A cysteine set between a proline and a histidine is the landmark of this site, which lies on a Rieske family iron-sulfur cluster-binding protein from Vulgatibacter. Its partner here is a helical minibinder of 93 residues. All structures and outcomes below come from a computational model, so they are plausible predictions that no experiment has checked.

Target sequence: MATNSTLVRLGTPDLAEGELRGYEPEGGRLVCLAKVDGAYLAVDDWCNHAGCLLSAGWIERREGRPMVVCPCHEIGFDLETGKNLVAPEICGDQQAFRVVEEGGILFAEIAEREER

Starting binder: SYLSRIKMNIALMMVRVYLRERGLHISYKEARRLFGEELSERLVEKIVNVHEELLEENGGKPIPSYKARRLMEDEELREFLERAYEKVKKLKQ

Backbone model:
Amino acid sequence: MATNSTLVRLGTPDLAEGELRGYEPEGGRLVCLAKVDGAYLAVDDWCNHAGCLLSAGWIERREGRPMVVCPCHEIGFDLETGKNLVAPEICGDQQAFRVVEEGGILFAEIAEREER
Amino acid sequence: SYLSRIKMNIALMMVRVYLRERGLHISYKEARRLFGEELSERLVEKIVNVHEELLEENGGKPIPSYKARRLMEDEELREFLERAYEKVKKLKQ
């Protein structure tokens, strides 16, 4: 049961549909923000396979699900859940982040992971 | 081939990270359109090698954006990146 979360400030991004934007907060988690069907979705920007950036990739759909595709080996992750849709046998899922808005400012809510 | 496509994807990613560090944002599609043919196999190999070096130095973790300036240490890459920066800067005016 996670009891802590961190908010990463995303500001007031003006993404077009299908755009991705990476956020690199000082000392914080990397965030990949996507605009899909008029809403913002966010996942961990650090690709689980080879350490590349998902925000440097693109968005596709797989069976109606919006998927971000990592540019380095083209593994795709569900933008709503973080689930690896392409090659789950090769690497795990990305963490999906809840996008919240307060006072017109967007934040990614990141549940802190247990120590590894 | 698959390998050549992956190397191009990595090269385009590194160019986009470099531009982002300098305040310019472009999509994957834009980067491929603008630089896909301009990035010769030789330039791609140089960029991929820098990426691999930085990953190793960073313990396999994602490279901080400012480290993309390592690309500027090679004269040929520096010339390409300066042209890329100016091209994107003009398009975004």
């Amino acid at each position: 049961m996670a009891t802590n979360s961190t908010l990463v400030r995303l500001g007031t991004p003006d993404l077009a549909e299908g755009e991705l934007r990476g956020y690199e907060p000082e000392g914080g988690r990397l965030v990949c923000l996507a605009k899909v069907d008029g809403a913002y979705l966010a996942v961990d920007d650090w690709c689980n396979h080879a350490g590349c950036l998902l925000s440097a990739g693109w968005i596709e759909r797989r069976e109606g699900r919006p998927m971000v595709v990592c540019p380095c080996h083209e593994i795709g992750f569900d933008l709503e859940t973080g689930k690896n849709l392409v090659a789950p046998e090769i690497c795990g899922d990305q963490q999906a982040f809840r996008v919240v808005e307060e006072g017109g400012i967007l934040f990614a809510e990141i549940a802190e992971r247990e120590e590894r | 081939s698959y390998l050549s496509r992956i190397k191009m994807n990595i090269a385009l990613m590194m160019v986009r990270v470099y531009l982002r560090e300098r305040g310019l944002h472009i999509s994957y599609k834009e980067a491929r359109r603008l630089f896909g043919e301009e990035l010769s196999e030789r330039l791609v190999e140089k960029i991929v090698n820098v990426h691999e070096e930085l990953l190793e130095e960073n313990g396999g973790k994602p490279i901080p954006s400012y480290k993309a300036r390592r690309l500027m240490e090679d004269e040929e890459l520096r010339e390409f990146l300066e042209r890329a920066y100016e091209k994107v800067k003009k398009l975004k005016q």

The landmark is target Cys72. The binder's first helix lies across it and its neighbours Pro71, His73 and Glu74, then continues over target Cys52, Ser55 and Ala56. The second helix meets target Trp58, a later loop rests on target Trp46 and Leu30, and the fourth helix reaches target Glu24. Each mutant is built on and compared with the reference, meaning the best design so far.

## Mutant 1: P64K

What does P64K do in the binder's loop before helix 4?

Result: It is predicted to weaken binding. Binder Pro64 only grazes target Glu24, and with lysine the model finds no reliable placement for the binder. Proline may help by holding the loop in shape, though this is uncertain. The starting design remains the reference.

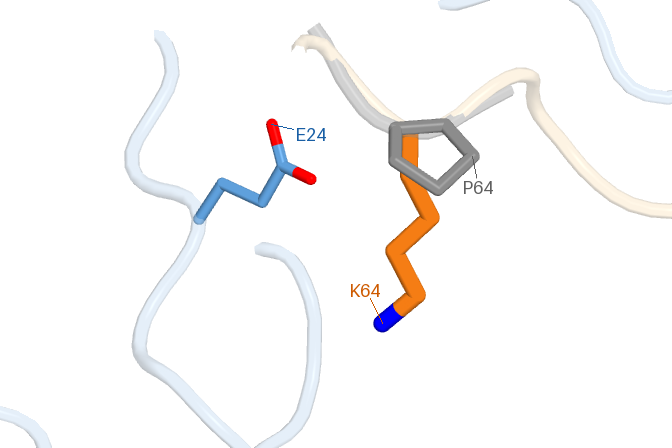
P64K near target Glu24, with the old side chain in gray, the new one in orange and target residues in blue. Dashes in these pictures mark polar contacts in a single prediction; a bond that most other predictions lack is treated as absent in the text.

## Mutant 2: V17I

How does the binder respond to V17I in helix 1?

Result: Predicted affinity is essentially unchanged. Isoleucine's extra carbon turns a glancing contact with target Leu53 into proper packing, but brings no evident benefit. The binder keeps Val17.

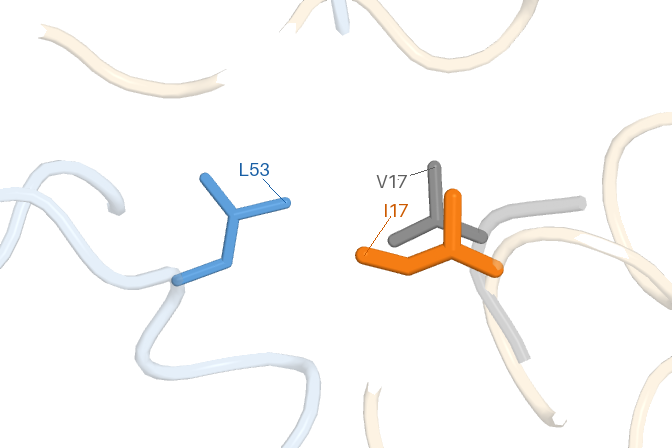
V17I beside target Leu53.

## Mutant 3: I10V

What follows from shortening a helix 1 side chain with I10V?

Result: Predicted affinity holds about level. Both side chains rest on target Cys72, and binder Arg5 adds packing against target Glu74. The reference stays as it is.

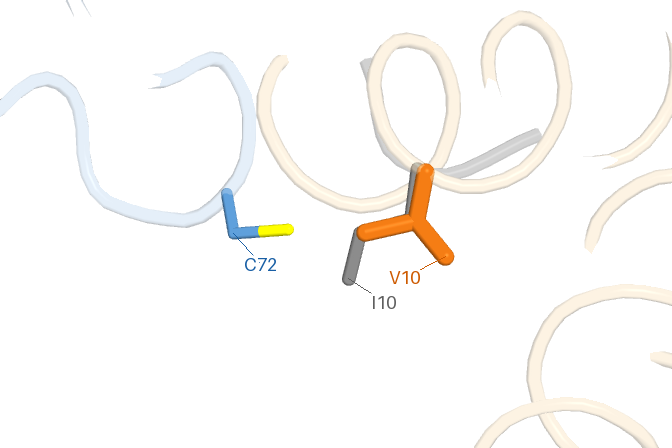
I10V beside target Cys72.

## Mutant 4: R16Q and E21R

What happens when helix 1 takes R16Q and E21R together?

Result: Predicted affinity rises sharply. Binder Arg16 hydrogen-bonds to the backbone of target Ser55 and Ala56, while the shorter, neutral Gln16 keeps the bond and packing at Ala56 alone. Binder Glu21 has no lasting contact, but Arg21 forms a salt bridge with target Glu24. Either a neater fit or the charge reversal could explain the gain. This mutant becomes the reference.

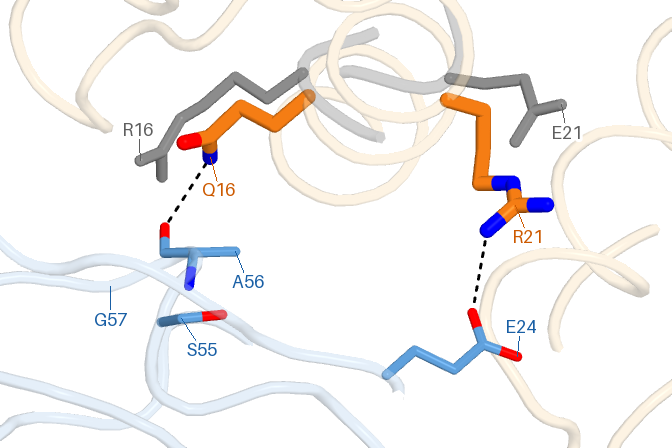
R16Q and E21R with target Glu24, Ser55, Ala56 and Gly57.

## Mutant 5: I10V

How does I10V fare alongside binder Gln16 and Arg21?

Result: It is now predicted to strengthen binding. Valine again packs on target Cys72, and binder Leu55 in helix 3 gains contact with target Trp46. The smaller side chain may let this version settle differently, which would explain why the same mutation was neutral earlier. Val10 joins the reference.

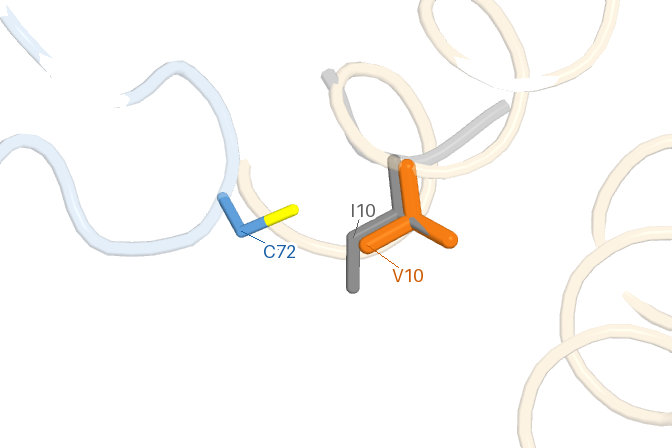
I10V in the new background, beside target Cys72.

## Mutant 6: Q16A

What is the effect of trimming a helix 1 side chain with Q16A?

Result: The mutation is predicted to destabilize the complex severely. Alanine loses both the backbone hydrogen bond and the packing that binder Gln16 makes with target Ala56. One turn along, binder Arg20 stops packing on target Ser55, suggesting that Gln16 helps seat this stretch of helix. Gln16 stays.

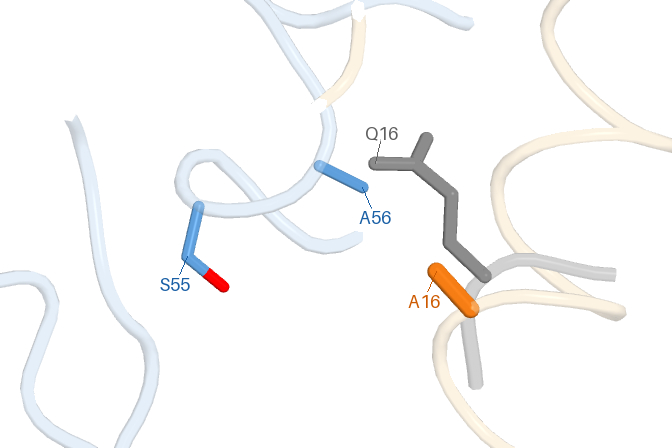
Q16A with target Ser55 and Ala56.

## Mutant 7: N9D and L55N

How do N9D in helix 1 and L55N in helix 3 act together?

Result: Predicted affinity falls steeply. Binder Asn9 hydrogen-bonds to target Glu74 and the backbone of Pro71. Aspartate keeps only the Pro71 packing and brings a negative charge near Glu74, probably causing repulsion. Binder Asn55 gives up leucine's packing on target Trp46 and Gly51, and binder Gln16 and Arg20 lose backbone bonds to the target. Either mutation may contribute, and neither is kept.

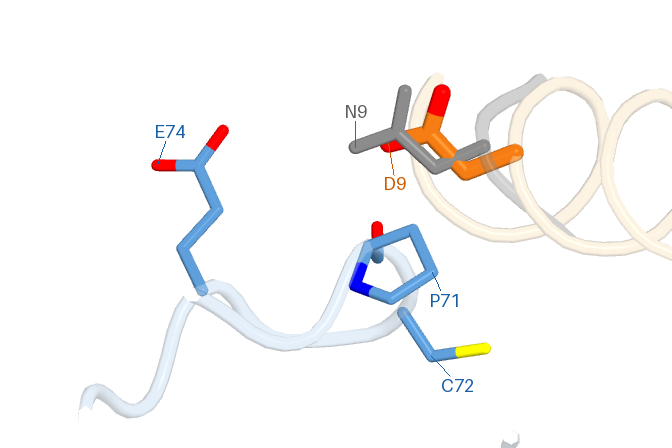
N9D with target Pro71, Cys72 and Glu74.

## Mutant 8: L55K and P62Y

What comes of pairing L55K in helix 3 with P62Y in the following loop?

Result: The pair is predicted to weaken binding. Binder Lys55 merely brushes target Ala50, where leucine packs on Trp46 and Gly51. Binder Tyr62 retains target Trp46 but loses proline's contact with Leu30. Binder Ile63 also leaves Trp46, and Arg20 loosens from target Ser55. Poorer nonpolar coverage is a likely cause, and the reference stands.

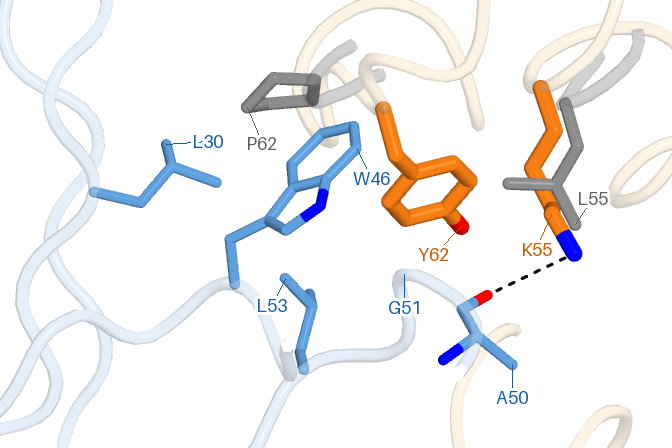
L55K and P62Y with target Leu30, Trp46, Ala50, Gly51 and Leu53.

## Mutant 9: M13Q and R20Y

What do M13Q and R20Y do to helix 1?

Result: A large drop in affinity is predicted. Binder Met13 nestles among target Cys52, Leu53, Ala56 and Cys72, whereas polar glutamine trades Leu53 and Cys72 for Pro71. Binder Tyr20 replaces none of arginine's hydrogen bonds or packing with target Ser55, and binder Gln16 loses its bond to Ala56. Both mutations plausibly cost something, and both are dropped.

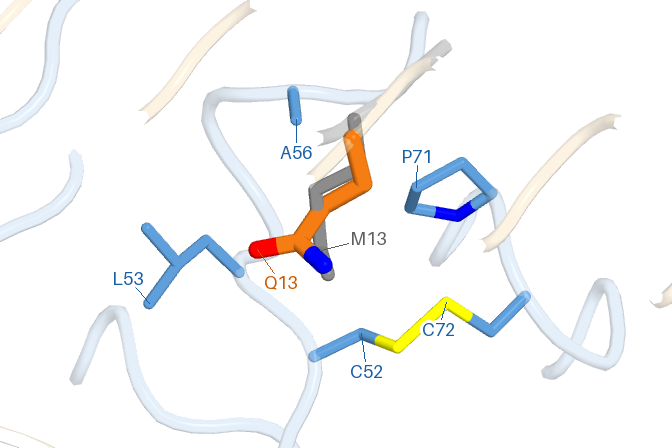
M13Q with target Cys52, Leu53, Ala56, Pro71 and Cys72.

## Mutant 10: G60D

What does G60D change in the loop after helix 3?

Result: Predicted binding is much the same. The backbone of binder Gly60 hydrogen-bonds to target Trp46, while aspartate makes only faint contact. That bond appears dispensable, though the reference retains glycine.

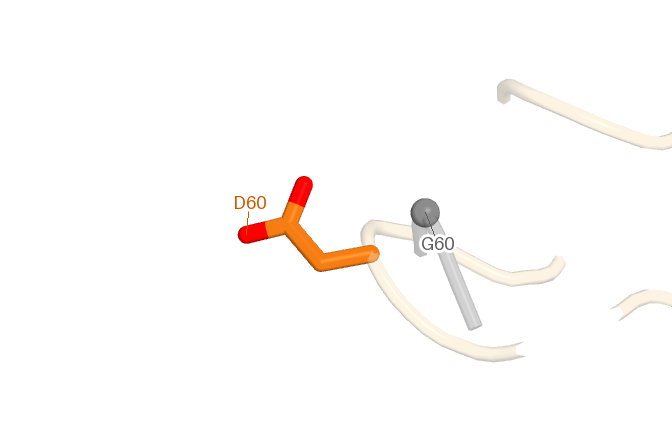
G60D, with no target residue near enough to be drawn.

## Mutant 11: Q16W

How does helix 1 respond to the bulkier Q16W?

Result: It is predicted to weaken binding greatly. Tryptophan packs on target Ser55 and Ala56 but lacks glutamine's backbone hydrogen bond, and binder Arg20 loses its hold on Ser55. With alanine also faring badly, this position seems to need a slender polar side chain. Gln16 is retained.

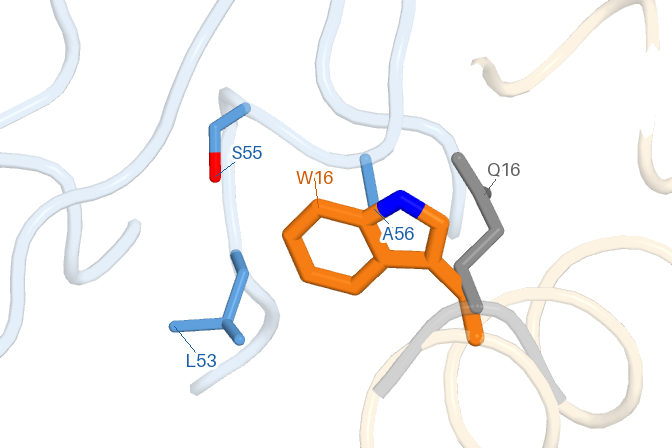
Q16W with target Leu53, Ser55 and Ala56.

## Mutant 12: H51F and S65K

What is the combined effect of H51F in helix 3 and S65K in helix 4?

Result: Predicted affinity falls. Binder His51 skims target Ala50, Gly51 and Cys52, and phenylalanine packs on Cys52. Binder Lys65 lies against target Glu24 without serine's backbone and side-chain hydrogen bonds, and forms no salt bridge. Binder Leu55 and Ile63 also come off target Trp46. The cost cannot be assigned to one mutation, and neither is carried forward.

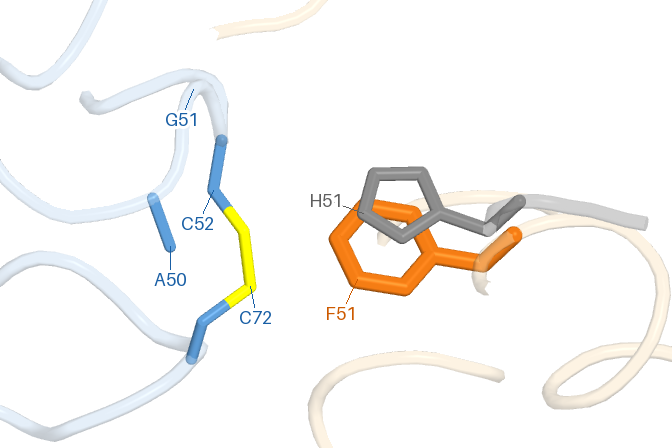
H51F with target Ala50, Gly51, Cys52 and Cys72.

## Mutant 13: Y28H

What does Y28H do in helix 2?

Result: The mutation is predicted to destabilize the complex. Histidine keeps tyrosine's packing on target Gly57 and Trp58, adds Ala56 and Pro71, and hydrogen-bonds to the Ala56 backbone. Other contacts shift, with binder Arg20 loosening from target Ser55 and binder Leu55 leaving Trp46. The local gains may come at the expense of the overall fit, so Tyr28 stays.

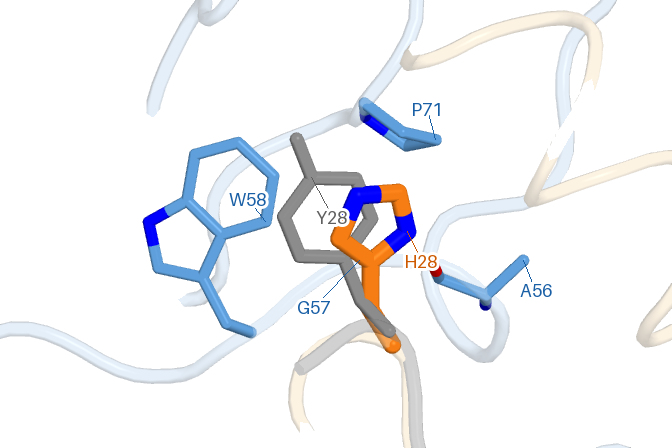
Y28H with target Ala56, Gly57, Trp58 and Pro71.

## Mutant 14: S65M

How does S65M in helix 4 fare?

Result: Affinity is predicted to fall. Methionine preserves the binder's backbone hydrogen bond to target Glu24, but offers only packing in place of serine's side-chain bond. A hydroxyl seems the better partner for this carboxylate, in keeping with the lysine mutant. Ser65 remains.

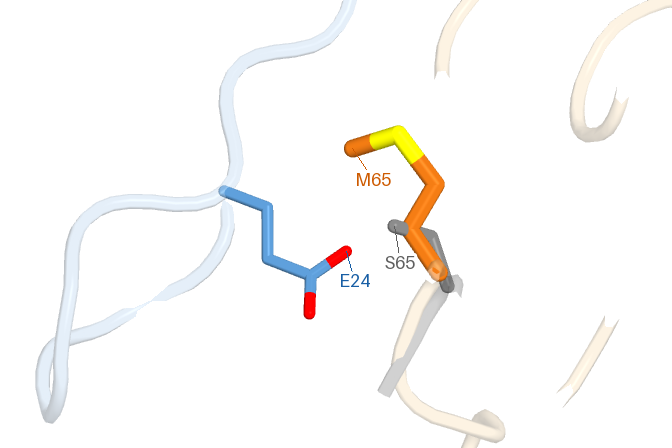
S65M beside target Glu24.

## Mutant 15: R5K and I63N

What happens with R5K in helix 1 and I63N in the loop before helix 4?

Result: Together they are predicted to weaken binding. Binder Lys5 preserves arginine's salt bridge with target Glu74. Binder Asn63 only grazes target Trp46 and Glu24, where isoleucine packs on Trp46, and binder Leu55 loses that ring too. The lost nonpolar packing is the likelier cause, although it is not tested alone. Neither mutation is adopted.

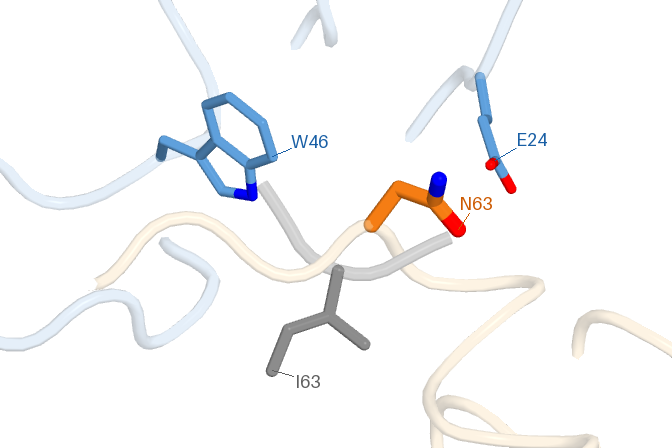
I63N with target Glu24 and Trp46.

## Mutant 16: N9T and H51F

How does the binder take N9T in helix 1 with H51F in helix 3?

Result: Predicted affinity falls a long way. Binder Thr9 keeps asparagine's packing and backbone bond at target Pro71 but loses the bond to Glu74. Binder Phe51, like histidine, only skims target Ala50, Gly51 and Cys52. Binder Ile6 leaves target Cys72, and Arg20 loosens from Ser55. These changes do not clearly explain so large a loss. The reference is unchanged.

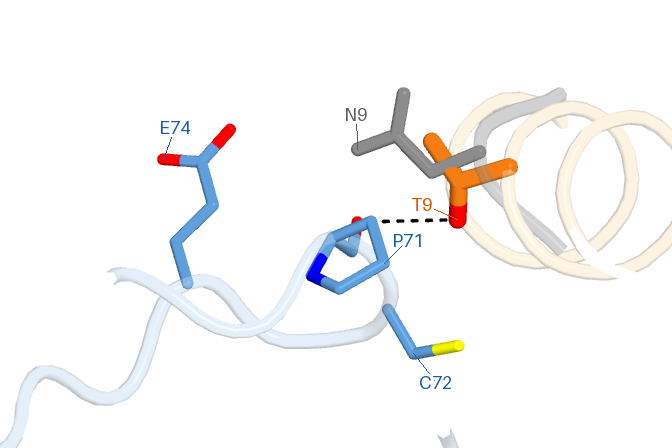
N9T with target Pro71, Cys72 and Glu74.

## Mutant 17: R5H

What follows from R5H near the start of helix 1?

Result: Little change in affinity is predicted. Histidine replaces the salt bridge to target Glu74 with a hydrogen bond. Binder His51 gains a bond to the target Gly51 backbone, while binder Ile6 and Leu55 lose some packing. A full positive charge seems optional here, but Arg5 stays.

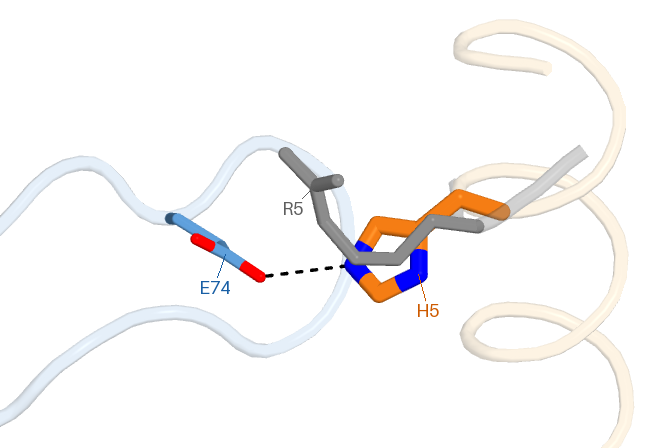
R5H beside target Glu74.

## Mutant 18: N9A

What is the effect of N9A in helix 1?

Result: Predicted affinity stays about the same. Alanine packs on target Pro71 but loses asparagine's hydrogen bonds, and a few other helix 1 contacts lapse. Binder Arg5 may compensate, since it now bonds to the backbone of target Pro71 and Cys72. Lost Asn9 bonds alone therefore seem insufficient to explain the aspartate and threonine mutants. The reference keeps Asn9.

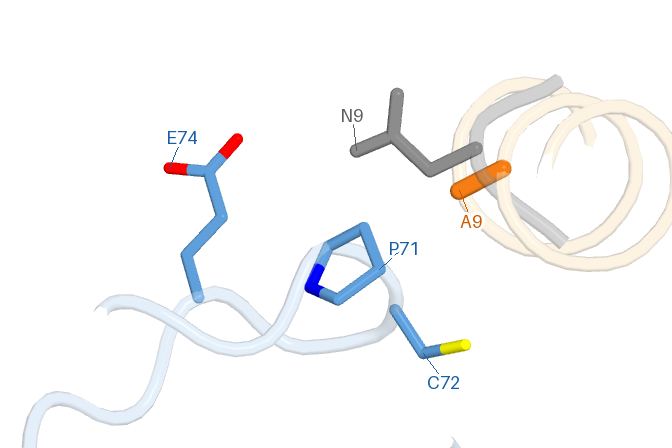
N9A with target Pro71, Cys72 and Glu74.

## Mutant 19: Q16M and S65K

What do Q16M in helix 1 and S65K in helix 4 do together?

Result: They are predicted to destabilize the complex. Binder Met16 packs on target Ala56, and Lys65 on target Glu24, but neither makes the hydrogen bonds of the residue it replaces. Binder Arg20 again loosens from target Ser55. This agrees with earlier mutants at both positions, and neither mutation is kept.

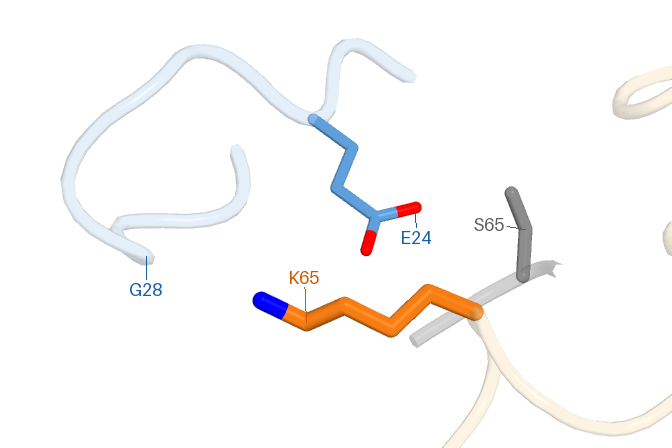
S65K with target Glu24 and Gly28.

## What this target wants

The best design is mutant 5, carrying I10V, R16Q and E21R. It is predicted to bind far more strongly than the starting design, and its interface is modelled with confidence.

Final binder: SYLSRIKMNVALMMVQVYLRRRGLHISYKEARRLFGEELSERLVEKIVNVHEELLEENGGKPIPSYKARRLMEDEELREFLERAYEKVKKLKQ

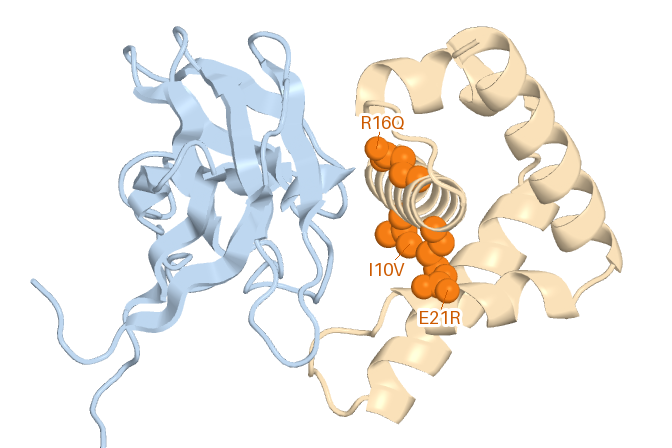
The whole final complex, with the target in pale blue, the binder in pale orange and side chains that differ from the start as orange spheres.

Along binder helix 1, the predictions favor nonpolar Ile6, Val10 and Met13 around target Cys72, followed by hydrogen-bonding Gln16 and Arg20 at target Ala56 and Ser55. Position 16 gives the clearest evidence, since both alanine and tryptophan cost heavily. Binder Arg21 arrives with the largest gain, but its own share is unknown, and its salt bridge is not among the final design's contacts.

Elsewhere, the predictions favor binder Tyr28 against target Trp58, nonpolar Leu55, Pro62 and Ile63 around target Trp46, proline at binder position 64, and the small hydroxyl of Ser65 facing target Glu24. Binder positions 5, 17 and 60 tolerate the changes tried, and position 9 accepts alanine.

The modelled results argue against long side chains at binder position 65 and, more tentatively because they come from paired mutations, against an acid near target Glu74 or polar replacements at binder positions 13, 55 and 63. Above all, they disfavor adding local contacts at the cost of the binder's fit against target Ser55, Ala56 and Trp46.